# Designing a minibinder for a Deinococcus TPM domain protein

Our target is a TPM domain-containing protein from Deinococcus.

Target sequence: MGTLSFRFQLIPALTLTAALSSAASAAPVGYDQVLDAIGVAQRRVLLYTPALTDPGLTGALREAVLDTARETPVYVLTVPFFSYKPESGVNTLALVGALVHEAQVDSRLAVLIVDDHVFVSKTLGRVPRPSDIEYLPGKVNTYLNWYKTALGSARRVSRLDAVQRIKEMAK

Starting binder sequence: SFESDEDRERFARRAREYLAQAIAAFARRGASDQEVVDYFLDLASDFLDDDEIRVVRRVARAQLDQ

The predicted pose of the binder on its target:
Amino acid sequence: MGTLSFRFQLIPALTLTAALSSAASAAPVGYDQVLDAIGVAQRRVLLYTPALTDPGLTGALREAVLDTARETPVYVLTVPFFSYKPESGVNTLALVGALVHEAQVDSRLAVLIVDDHVFVSKTLGRVPRPSDIEYLPGKVNTYLNWYKTALGSARRVSRLDAVQRIKEMAK
Amino acid sequence: SFESDEDRERFARRAREYLAQAIAAFARRGASDQEVVDYFLDLASDFLDDDEIRVVRRVARAQLDQ
């Protein structure tokens, strides 16, 4: 048992230094860590990706929407063109209650905000299990403001819109 | 790739509509048609297969030739 070594962990300076170091710079994070963060989100989940064609991420977002005990709002913002691909998850997310919007966003970098944590990636949402995800400590207000600005010019995808799109793609 | 000529034409129509909307939206920010087309082609290259890219390039060229 590591009880004696755990007592050294009670030295506040060492714990504070590790926390400040992890908060000071961008850090690579695993895809499963990101899905887990979505799974325990309490305040918000906001995703921007040019296209949402990753079924694993779509599934995690769907589960967060369906978790009525937490009532965590789930926002998805994409570029309109790609929502007509059969692989797109945005229409089924709109059906289950995600707040889906489309806008002319000129960023190729996907952004995910989960509670107060910001994740960025060039491939998140469009490829399965991306390996280029970075956690950006201390950036939540910057990216929330960016996201709200993008939503100001966005068009909402209603449930009715999603039903009509799904019917058209099934033909 | 496309399952039919109808699917290809539907895709081409969506690309034209998206590009027209993007040109209008970015013109208010001072972007030229060429800059918008370049952005659209670059974005499309991340998500589309070779057949789809060929259609997008043709639609974009037609837009610039107007």

Every structure here is computed, and the effect of each change is inferred from those predictions rather than measured.

## 1. Position 1

We begin with glycine in place of the binder's Ser1. Set against the starting design, this variant is predicted to be an equivalent binder. Neither settles into a reliable position on the target, so we have no contacts to compare. The start remains our incumbent, the best design so far.

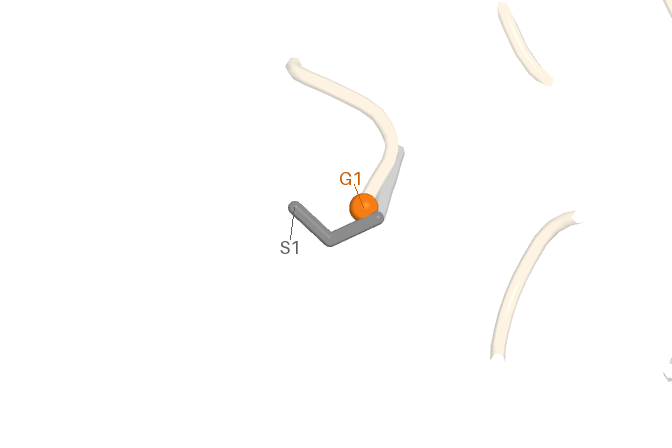
Glycine in place of Ser1, with no target residue near enough to draw; close-ups show old side chains in gray, new ones in orange and target residues in blue. Only one of the repeated predictions is pictured each time, with dashes for its possible hydrogen bonds; only those that persist from model to model count as bonds in the text.

## 2. Positions 39 and 47

With phenylalanine in place of Tyr39 and valine in place of Phe47, the binder is predicted to hold the target far more firmly. Now a definite interface appears. Phe39 lies against the target's Asp106, Ser107 and Arg108, and Val47 against its Phe82, Lys85 and Arg126. Shedding a hydroxyl and a bulky ring may let the binder's second helix sit closer, though we cannot divide the credit. We keep both changes.

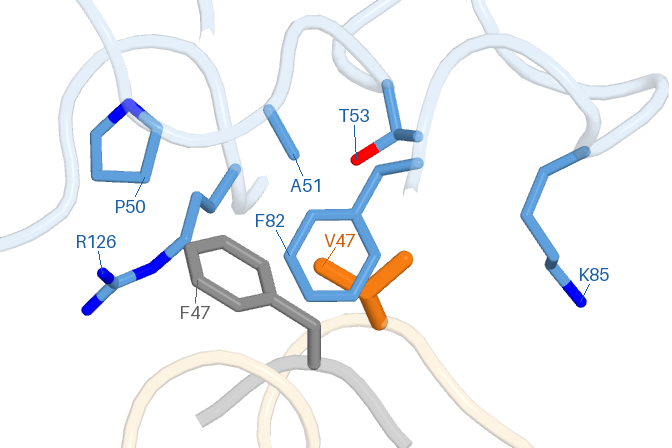
Valine in place of Phe47, near target Phe82, Lys85 and Arg126.

## 3. Position 47

After we put isoleucine in place of Val47, the modelled hold is looser than the incumbent's. Isoleucine keeps valine's partners and adds target Ala51, but elsewhere the binder loses contacts with target Val105 and Val127 and a salt bridge to Asp106. Even one extra carbon may nudge the helix out of place. Valine stays.

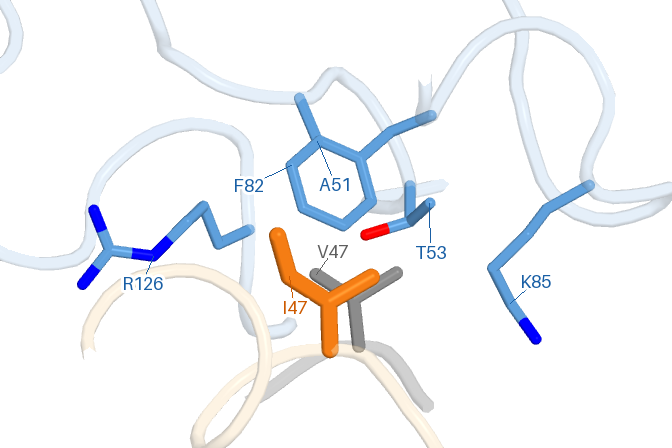
Isoleucine in place of Val47, near target Ala51, Phe82, Lys85 and Arg126.

## 4. Position 43

The variant with valine in place of Leu43 is a stronger predicted binder than the incumbent. Valine still meets target Pro50 and Phe82, and now touches Arg126, which trades its contact with binder Val47 for a salt bridge to binder Asp42. Our Phe39 shifts from target Asp106 to Pro50. Valine's shape seems to seat this stretch of helix better, and we carry it forward.

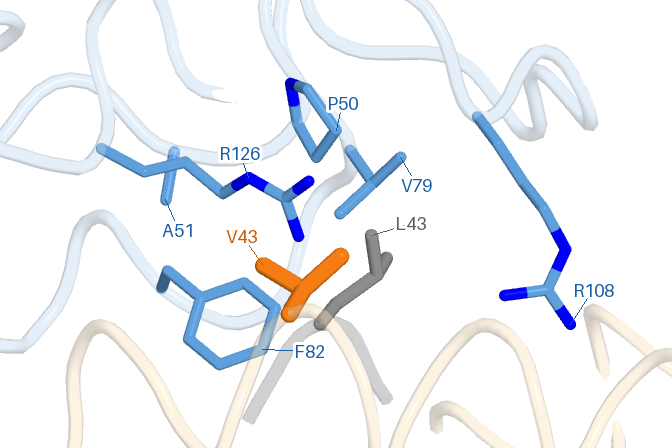
Valine in place of Leu43, near target Pro50, Phe82 and Arg126.

## 5. Position 48

With tyrosine in place of Leu48, the binder is expected to hold less firmly. This loop leucine rests on target Phe82 and Lys85. Tyrosine reaches Phe81 too, but binder Ala44 and Glu52 lose their packing, and binder Arg29 its salt bridge to target Asp106. The larger ring may gain its contact at its neighbours' expense, so we keep leucine.

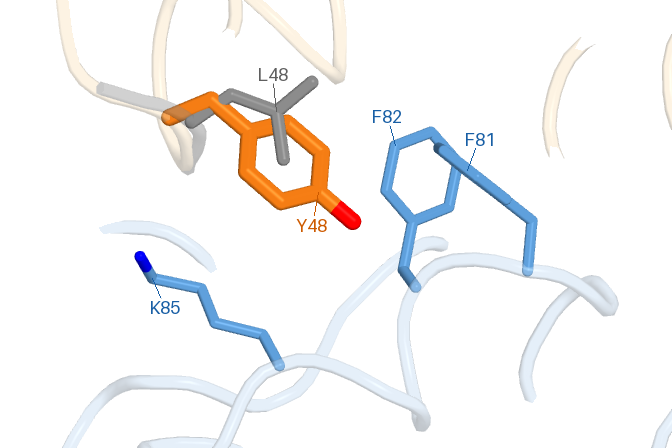
Tyrosine in place of Leu48, near target Phe81, Phe82 and Lys85.

## 6. Positions 15, 35, 39 and 48

This step puts isoleucine in place of Ala15, alanine in place of Glu35, leucine in place of Phe39 and phenylalanine in place of Leu48. Afterwards, the predicted grip is far looser than the incumbent's. Leu39 touches target Asp106 and Arg108 but misses Pro50 and Ser107, which the flat ring covered. Phe48 reaches target Phe81, as tyrosine did, while binder Arg14 loses it. Either change could contribute, and we keep none of the four.

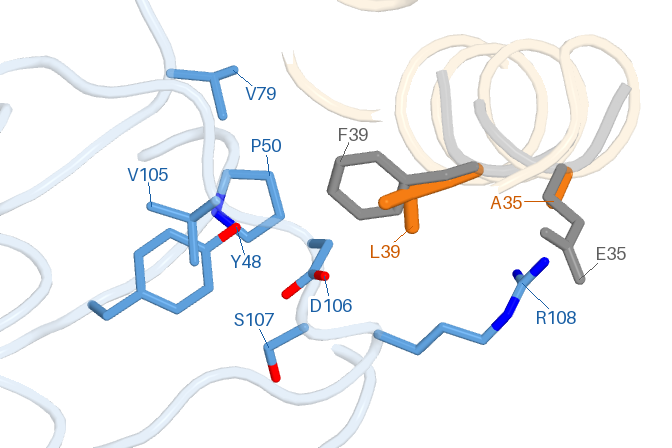
Leucine in place of Phe39 and alanine in place of Glu35, with target Pro50, Asp106, Ser107 and Arg108.

## 7. Positions 26, 44, 48 and 52

Now take methionine in place of Phe26, arginine in place of Ala44, glutamate in place of Leu48 and leucine in place of Glu52. This is a far weaker predicted binder, with no dependable placement. Two nonpolar neighbours of target Phe82 become charged, target Lys85 loses its salt-bridge partner, and the ring against target Gln104 to Asp106 is gone. Any of these could matter. The incumbent stands.

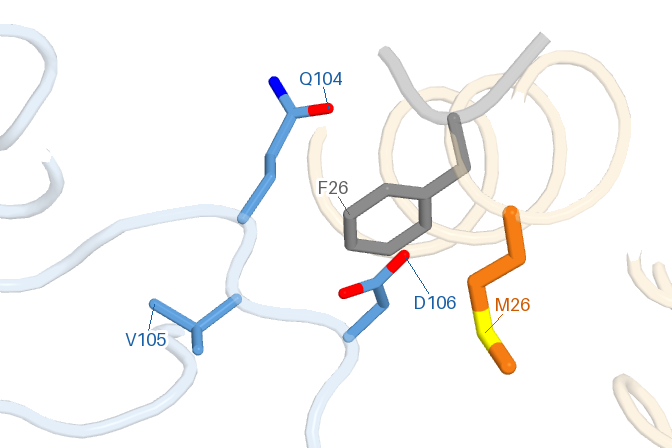
Methionine in place of Phe26, with target Gln104, Val105 and Asp106.

## 8. Positions 38, 44, 49 and 56

With serine in place of Asp38, lysine in place of Ala44, asparagine in place of Asp49 and isoleucine in place of Val56, the computed hold is far less firm. Again no clear binding arrangement emerges. Three of the original residues only graze the target, whereas Ala44 sits against its Phe82. A long, charged chain there is the natural suspect, though it is not tested alone. We drop all four.

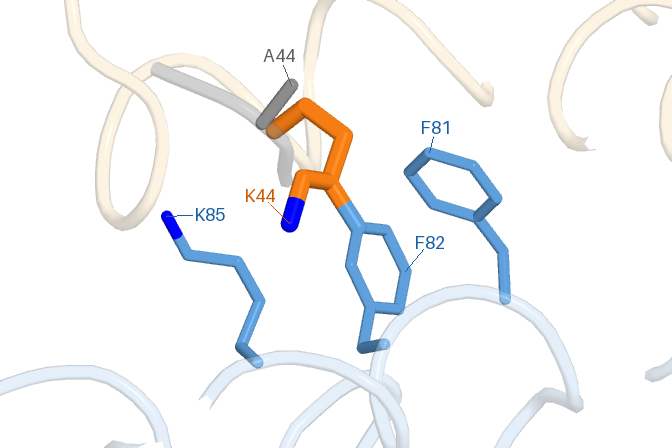
Lysine in place of Ala44, with target Phe81, Phe82 and Lys85.

## 9. Positions 26 and 46

After we put tyrosine in place of Phe26 and methionine in place of Asp46, the binder is predicted to hold on far more loosely. Tyr26 exchanges packing against target Val105 for a hydrogen bond to its backbone. Met46 adds contact with target Thr123 but cannot keep the salt bridge to Arg126. The lost charge pair or the added hydroxyl may be responsible, and neither change survives.

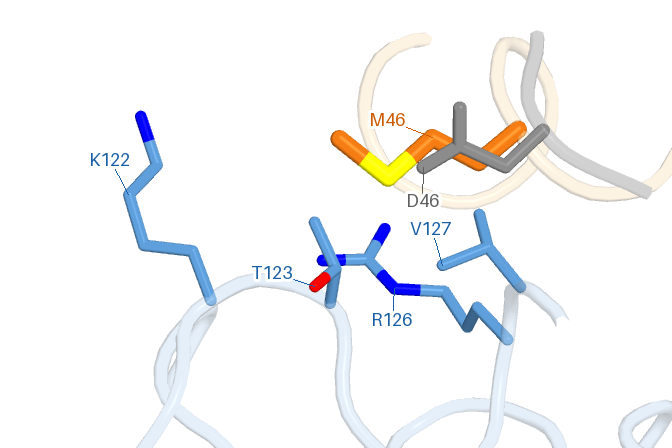
Methionine in place of Asp46, near target Thr123, Arg126 and Val127.

## 10. Position 7

Glutamine in place of Asp7 gives a binder predicted to be equivalent to the incumbent. Neither side chain makes a lasting target contact from this spot on the first helix, which probably explains the tolerance. The incumbent is unchanged.

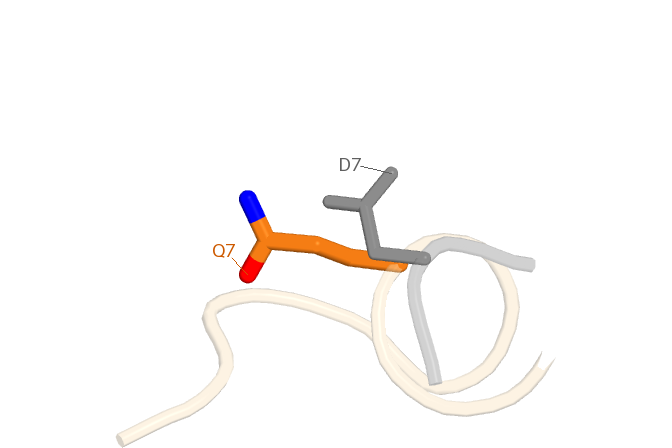
Glutamine in place of Asp7, with no target residue near enough to draw.

## 11. Positions 14, 35, 42 and 56

With isoleucine in place of Arg14, alanine in place of Glu35, glutamate in place of Asp42 and isoleucine in place of Val56, the modelled binder holds far less firmly. Ile14 still lies against target Phe81 and Tyr84, but has no charge to pair with Glu168. The longer Glu42 pairs with target Arg108 instead of Lys122 and Arg126. Those lost salt bridges may outweigh Ile56's new packing against target Phe81. We discard the set.

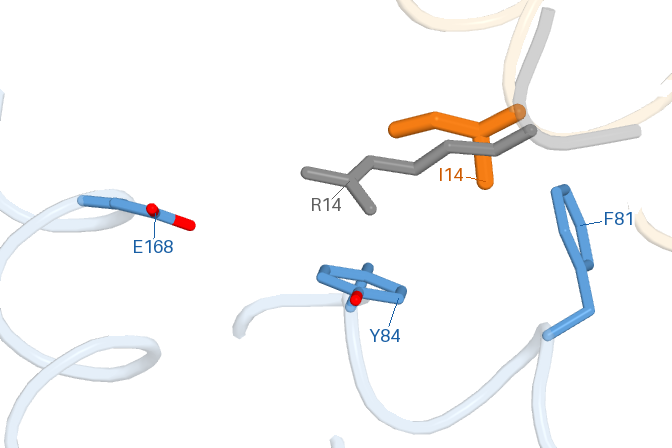
Isoleucine in place of Arg14, near target Phe81, Tyr84 and Glu168.

## 12. Position 48

Once arginine stands in place of Leu48, the expected hold is far looser than the incumbent's. Contact with target Phe82 disappears, and a positive charge lands beside target Lys85. Lost hydrophobic packing and repulsion probably act together. Leucine stays.

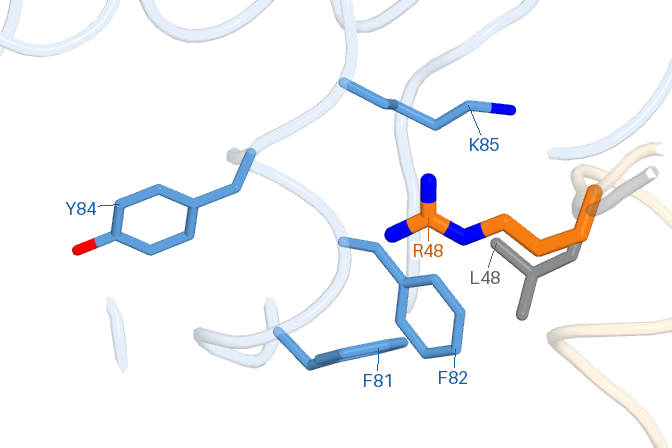
Arginine in place of Leu48, near target Phe82 and Lys85.

## 13. Positions 18, 26, 43 and 60

Here we have phenylalanine in place of Tyr18, glycine in place of Phe26, isoleucine in place of Val43 and glycine in place of Ala60. Set against the incumbent, this is a weaker predicted binder. Gly26 gives up the target's Gln104 to Asp106 loop, and Phe18 also loses Gln104, while Ile43 keeps valine's partners. Glycines also tend to destabilize helices. No single cause is isolated, and nothing carries forward.

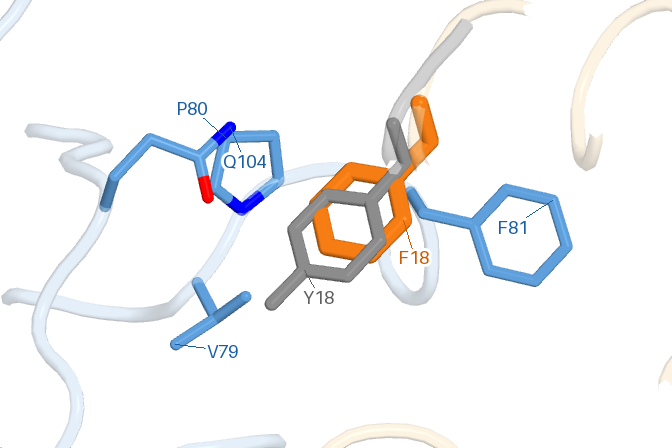
Phenylalanine in place of Tyr18, near target Val79, Pro80, Phe81 and Gln104.

## 14. Positions 15, 22, 39 and 47

With glutamate in place of Ala15, threonine in place of Ala22, leucine in place of Phe39 and serine in place of Val47, the predicted hold is far less firm. The binder cannot be placed reliably, so we reason from the old contacts. Polar groups would now face target Phe81 and Phe82, and the ring against target Pro50 is gone, plausibly eroding the hydrophobic interface. We stay with the incumbent.

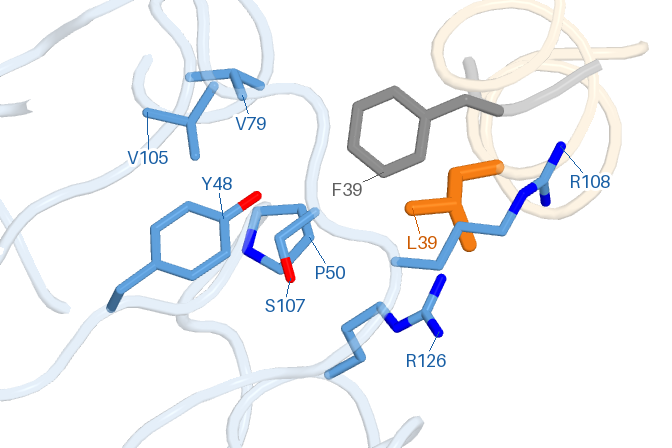
Leucine in place of Phe39, laid onto the earlier design's pose, with target Pro50, Ser107 and Arg108.

## 15. Position 43

After we put glutamine in place of Val43, the binder is modelled to hold on about as tightly as the incumbent. Glutamine keeps target Pro50 and Phe82 and makes a backbone hydrogen bond with Arg126. New hydrogen bonds may offset lost salt bridges to target Glu168 and Asp106. So small size alone probably does not explain valine's advantage over leucine. We retain valine.

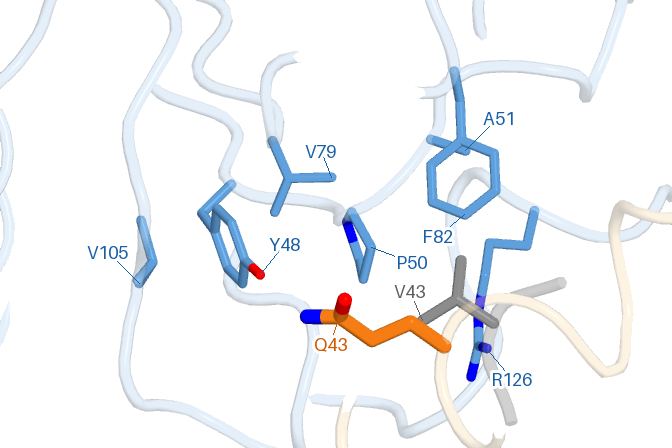
Glutamine in place of Val43, near target Pro50, Phe82 and Arg126.

## 16. Positions 7, 31, 33 and 62

This step puts glutamine in place of Asp7, lysine in place of Ala31, asparagine in place of Asp33 and glutamate in place of Ala62. The variant is a stronger predicted binder than the incumbent. Of the four, only Lys31 steadily touches the target, reaching from a loop to take over binder Arg29's salt bridge with Asp106. Arg29 now hydrogen-bonds to the backbone of target Gln104, and our Phe39 adds target Val105 and Asp106. Lysine is the likeliest contributor, though no variant isolates it. We keep all four.

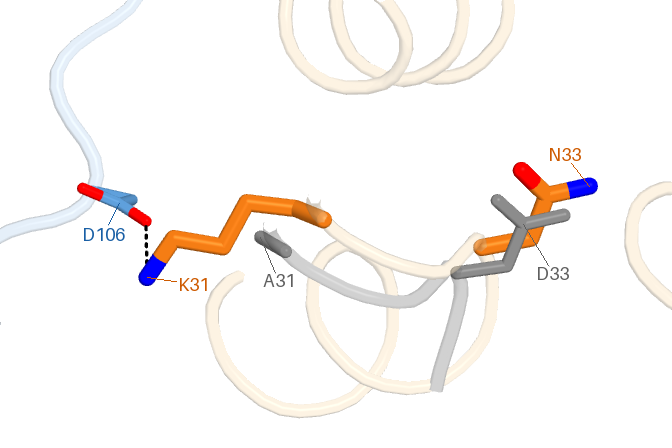
Lysine in place of Ala31 and asparagine in place of Asp33, with target Asp106.

## What this target wants

The best design combines steps 2, 4 and 16, and is predicted to bind far better than the start.

Final sequence: SFESDEQRERFARRAREYLAQAIAAFARRGKSNQEVVDFFLDVASDVLDDDEIRVVRRVAREQLDQ

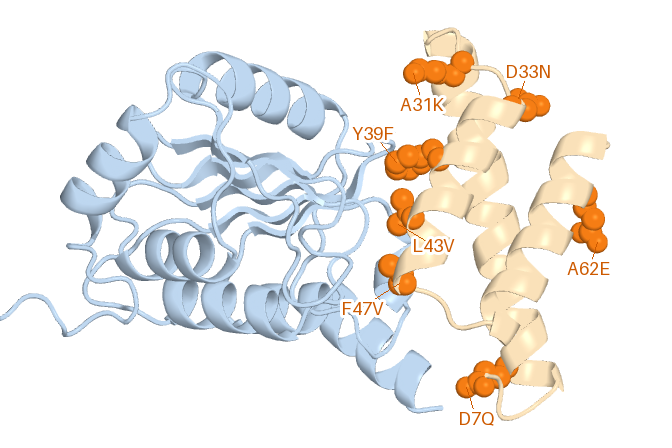
The final complex, with the target pale blue, the binder pale orange and side chains that differ from the start as orange spheres.

The predictions favor a largely nonpolar face along the binder's second helix and the loop after it. Phe39 spreads its ring between target Pro50 and the Val105 to Arg108 loop, while Val43, Ala44, Val47 and Leu48 gather around target Phe82. Position 43 also tolerates glutamine. From the first helix, the rings of Tyr18 and Phe26 cover target Val79 to Phe81 and Gln104 to Asp106, respectively.

Around that face, they favor complementary charges, though this evidence comes from grouped changes. Binder Arg14 pairs with target Glu168, binder Lys31 with Asp106, binder Asp42 and Asp46 with Arg126, and binder Glu52 with Lys85.

They disfavor leucine at binder position 43, extra bulk at 47, and tyrosine or arginine at 48. More tentatively, they argue against giving up the rings at 26 and 39, or putting charges at 15 and 44, against the target's two phenylalanines.